The target was an HTH cro/C1-type domain-containing protein from Bacteroidota.

Target sequence: MNWKVLKTEEDYNSASIRMMEIFHAEPNTPEGDELDLLIVLVKDYDEKHYHLPELDALDVIKYKMKERGMKAKDLEPIIGSKGHVSAILSGKREITLKMAQKLKDYFSIPAEVFLHSA

Starting nanobody, numbered sequentially along the chain: QVQLVESGGGLVQAGGSLRLSCAASGSLLRVLLMGWYRQAPGKQRELVAAINRIGLTNYADSVKGRFTLSRDNAKNTVYLQMNSLKPEDTAVYYCNVYLDKEYWGQGTQVTVSS

All structures and effects on binding described here were computed, and none was measured.

The first round, L56V, left the modelled interface essentially unchanged. In the binder's CDR2, leucine had rested against target N13 and I17, whereas the shorter valine reached only I17, and binder N58 lost its packing against that residue. These contacts appeared dispensable, but the starting design was retained.

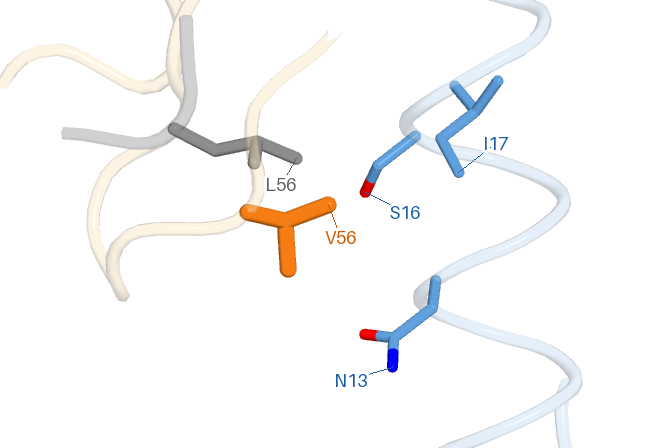
L56V beside target N13, S16 and I17, with the old side chain gray, the new one orange and target residues blue. Dashes in these pictures mark polar contacts in a single prediction; some don't hold up in repeat predictions, and the text doesn't count them.

With L33P, the design was predicted to bind far worse. This CDR1 leucine had lain against target M20 and F23, and the variant could not be placed reliably. Proline offers less hydrophobic reach and lacks a backbone NH, so it may have disturbed both the contact and the binder's local fold.

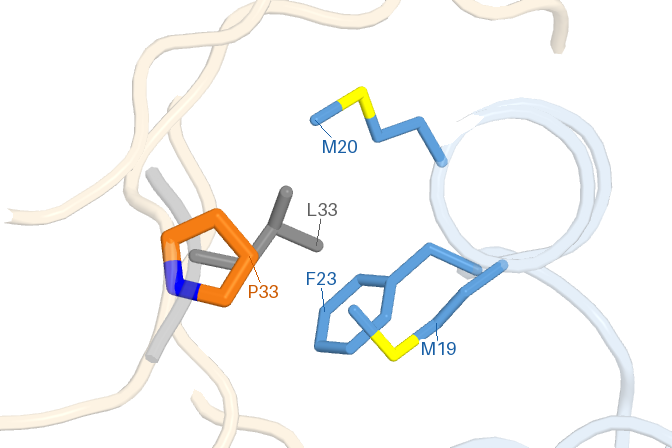
L33P laid onto the earlier pose, near target M19, M20 and F23.

A50M, in CDR2, made no appreciable difference to predicted binding and was not kept. Methionine added target F23 to alanine's contact with M20, but the pose shifted. Binder Y37 exchanged its hydrogen bond to the target M20 backbone for one to H24 and left F23, while binder R45 lost its bond to H24. Gains here and in CDR1 seemed to offset the losses.

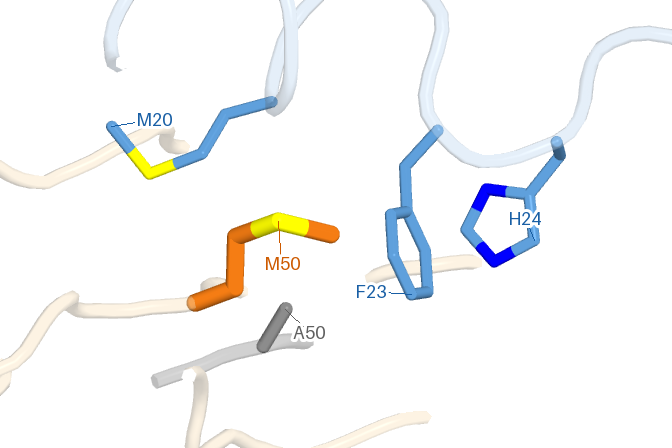
A50M with target M20, F23 and H24.

L29F+R53M was expected to reduce affinity. Neither residue at CDR1 position 29 touched the target consistently. In CDR2, R53 had formed a salt bridge with target D46 and touched L52, whereas methionine lay against D46 and Y50 in a shifted pose. Losing the charge pair was a plausible cause, although the substitutions were not separated.

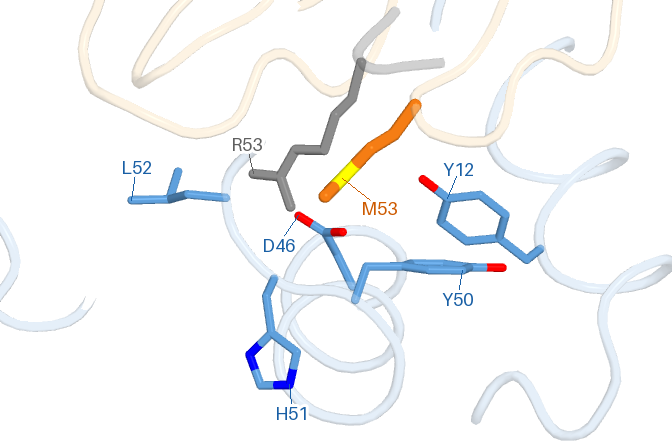
R53M among target Y12, D46, Y50 and L52.

The modelled interface deteriorated with N58L. The CDR2 asparagine had hydrogen-bonded to the backbone of target I17, which leucine's side chain cannot do, and leucine settled against M20 and E21. Binder Y37 and R45 also lost their hydrogen bonds, suggesting that the polar anchor helped align the neighbouring framework.

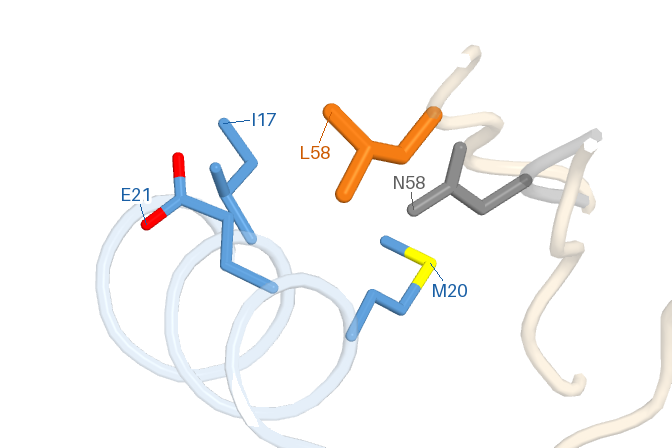
N58L with target I17, M20 and E21.

Y98R, in CDR3, was expected to reduce affinity sharply. Tyrosine had spanned target F23, I39 and K43, and no dependable complex emerged with arginine. An aromatic ring probably suited this largely nonpolar patch better than a positive charge close to a lysine.

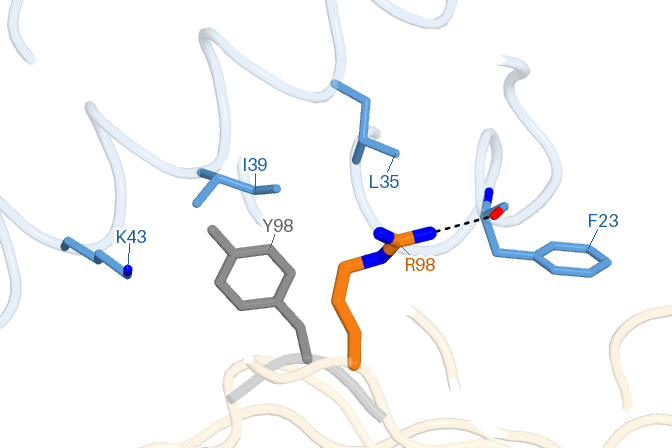
Y98R near target F23, L35, I39 and K43.

R30G was predicted to bind better and became the best design so far. The CDR1 arginine had hydrogen-bonded to the backbone of target P53 and leaned on L55, while glycine only grazed L52. The contacts did not explain the gain, but the pose shifted, and a smaller, more flexible residue may have let the binder settle more comfortably.

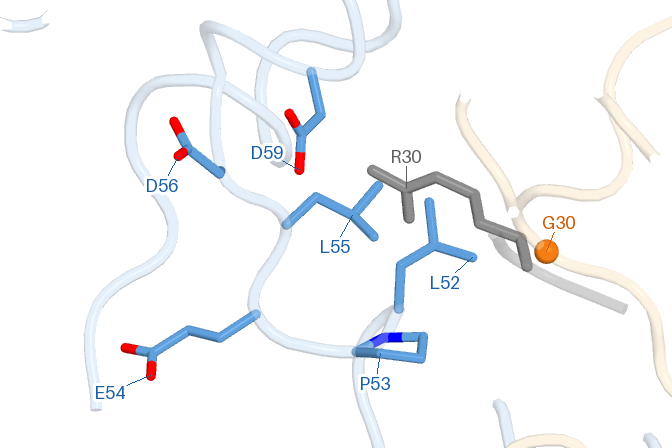
R30G beside target L52, P53, L55 and D56.

On this new background, N52D+I54E caused the modelled interface to deteriorate severely, leaving the binder's position uncertain. In CDR2, N52 had hydrogen-bonded to target Y12 and S16 and touched M20, while I54 had nestled against Y12 and Y50. Aspartate cannot donate hydrogen bonds as asparagine does, and glutamate put a charge against aromatic rings, so either could have been responsible.

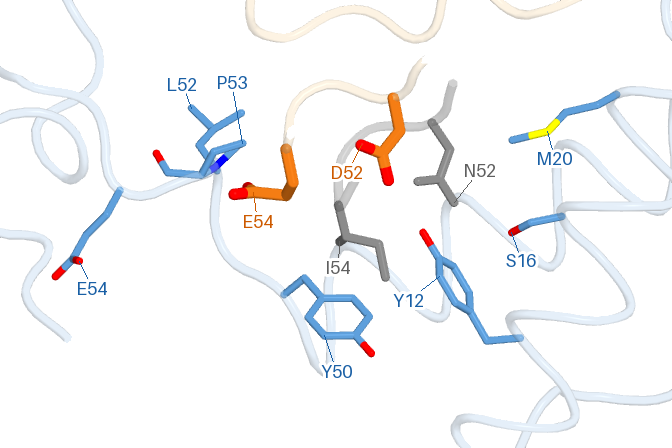
N52D+I54E laid onto the earlier pose, near target Y12, S16, M20 and Y50.

S27T+L32E, both in CDR1, was predicted to bind much worse. S27 had merely brushed target Y63 and E67, whereas L32 had sat against M19, V42 and K43. The variant had no reliable pose. Burying a carboxylate beside methionine and valine was the likelier problem, despite the nearby lysine.

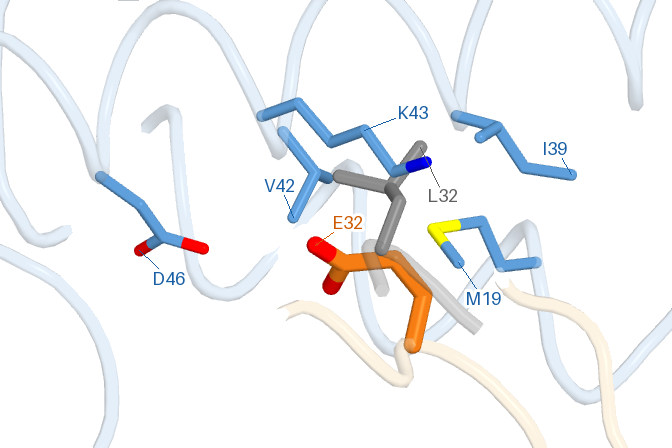
L32E with target M19, V42, K43 and D46.

A reduction in affinity was expected from S27N+L56I. Binder position 27 remained marginal, now skimming target P110, and isoleucine at 56 kept target N13 but lost I17. Since valine had been tolerated there, branching alone was an unlikely explanation, and the loss could not be assigned to either substitution.

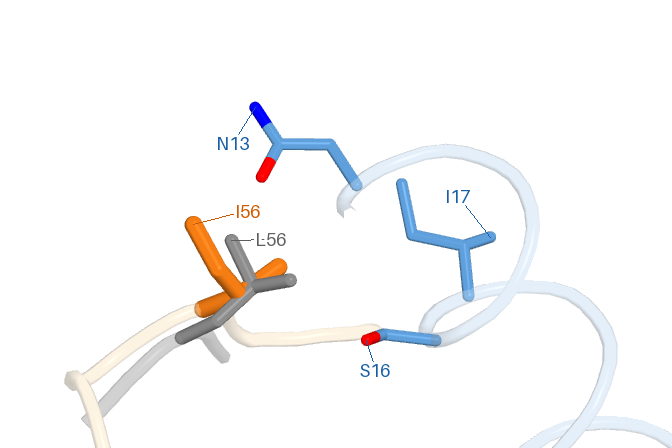
L56I with target N13, S16 and I17.

R53I was also predicted to bind worse. By this stage the arginine had only faint contact with target D46, Y50 and L52, and isoleucine was similarly loose against Y12, D46 and Y50. Binder N52, however, lost its hydrogen bond to target S16, so the substitution may have acted through its neighbour in the loop.

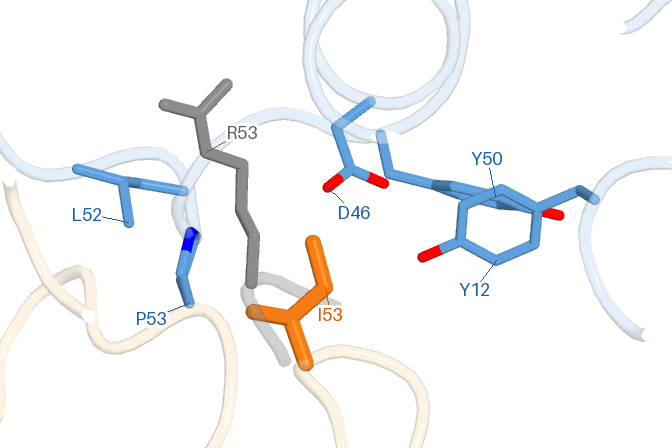
R53I among target Y12, D46, Y50 and L52.

With L32Y+L56T, the modelled interface deteriorated greatly, and no trustworthy arrangement was found. Tyrosine may have been too bulky for the binder leucine's place against target M19, V42 and K43, while threonine made the contact with target N13 and I17 more polar. Their separate effects remained unknown.

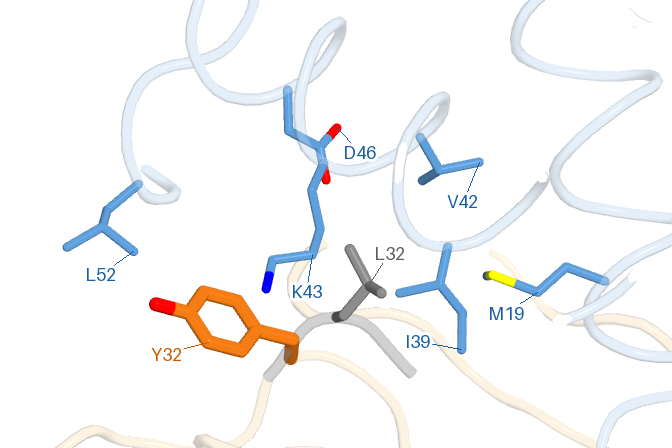
L32Y laid onto the earlier pose, near target M19, V42 and K43.

L28I+N52F was expected to reduce affinity substantially. Binder L28, in CDR1, had no persistent target contact, making position 52 the stronger suspect for the unresolved pose. Phenylalanine could not reproduce asparagine's hydrogen bonds to target Y12 and S16, and needed considerably more room.

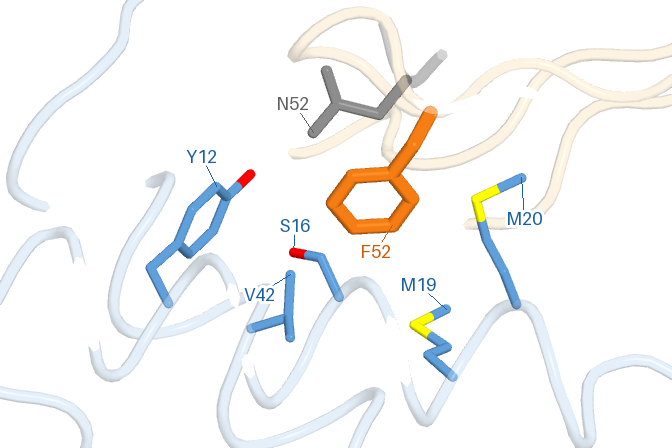
N52F with target Y12, S16 and M20.

The single substitution I54L was predicted to bind far worse. Leucine retained target Y12 but lost Y50, and binder N52 no longer hydrogen-bonded to Y12. Because the two side chains are equal in size and similarly hydrophobic, isoleucine's shape appeared to matter, both for reaching the two tyrosines and for positioning its neighbour.

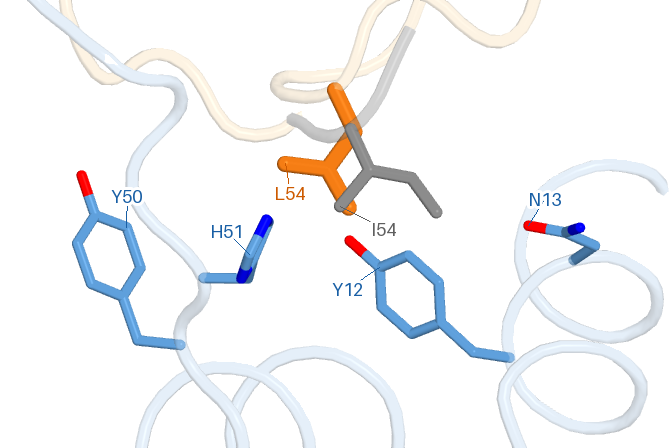
I54L with target Y12, N13 and Y50.

S27G+L32T led to a large deterioration of the modelled interface, with no convincing placement of the binder. Glycine removed a side chain that had scarcely met the target, while the short, polar threonine probably covered target M19 and V42 poorly. Every replacement of binder L32 had now fared badly, although each came with another substitution.

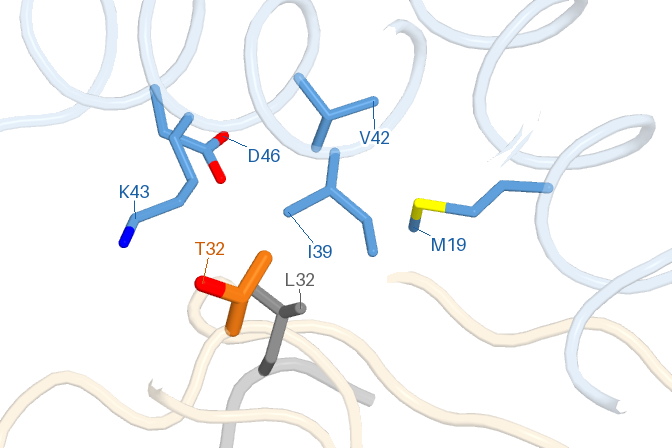
L32T with target M19, I39, V42 and K43.

The modelled interface improved with L33M+N96S, which became the best design so far. In CDR1, methionine kept target F23 and exchanged M20 for M19, while serine in CDR3 preserved asparagine's contact with F23. A flexible hydrophobic chain and a smaller neighbour may have fitted better around that ring, but neither could be credited alone.

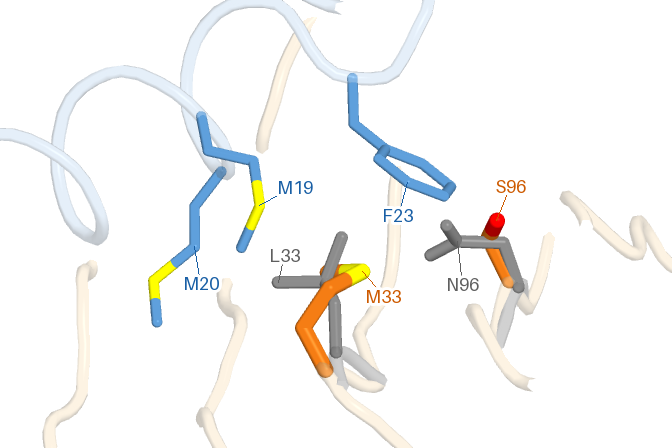
L33M+N96S near target M19, M20 and F23, with the old binder laid onto the new pose.

Added to that design, R53M+I54L was expected to reduce affinity greatly. Binder residue 53 left target L52 and L55 for Y50 and a backbone hydrogen bond to Y12, while residue 54 traded target Y50 for E9. As the pose shifted, binder L32 lost target M19, V42 and K43, and binder V31 took over the latter two along with I39. The result was consistent with the earlier cost of I54L alone.

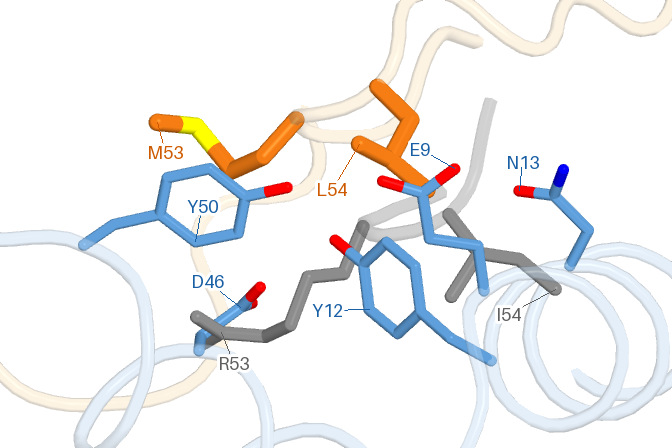
R53M+I54L near target E9, Y12, D46 and Y50, with the old binder laid onto the new pose.

The best design overall carried R30G+L33M+N96S and was predicted to bind far better than the starting nanobody, with moderate confidence in its modelled interface.

Final sequence: QVQLVESGGGLVQAGGSLRLSCAASGSLLGVLMMGWYRQAPGKQRELVAAINRIGLTNYADSVKGRFTLSRDNAKNTVYLQMNSLKPEDTAVYYCSVYLDKEYWGQGTQVTVSS

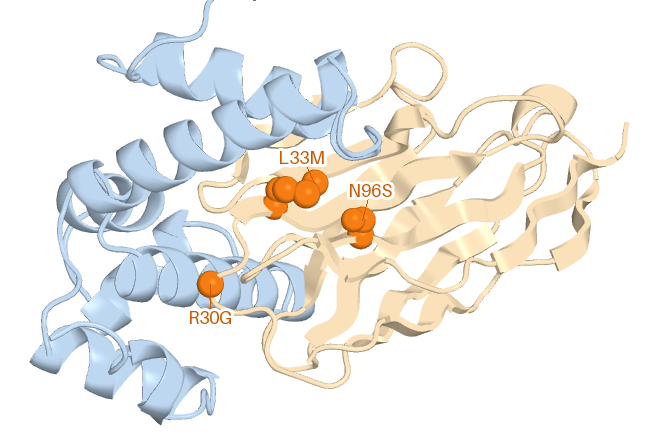
The final complex, with the target pale blue, the binder pale orange and the side chains that differ from the start as orange spheres.

Taken together, the predictions favored hydrophobic coverage of target M19, M20, F23, I39 and V42. The binder supplied this through leucine at 32, methionine at 33 paired with serine at 96, and an aromatic residue at 98, supported by framework Y37 and W104. In CDR2, they favored asparagines at 52 and 58 for hydrogen bonds to target Y12, S16 and the I17 backbone, isoleucine at 54 against target Y12 and Y50, and arginine at 53. Glycine was preferred to arginine at binder position 30, where its backbone ultimately hydrogen-bonded to target D56, and positions 50 and 56 allowed some latitude. The changes to avoid, according to the models, were proline at 33, charge against the nonpolar patches, loss of the asparagine anchors, and even a conservative change of shape at 54.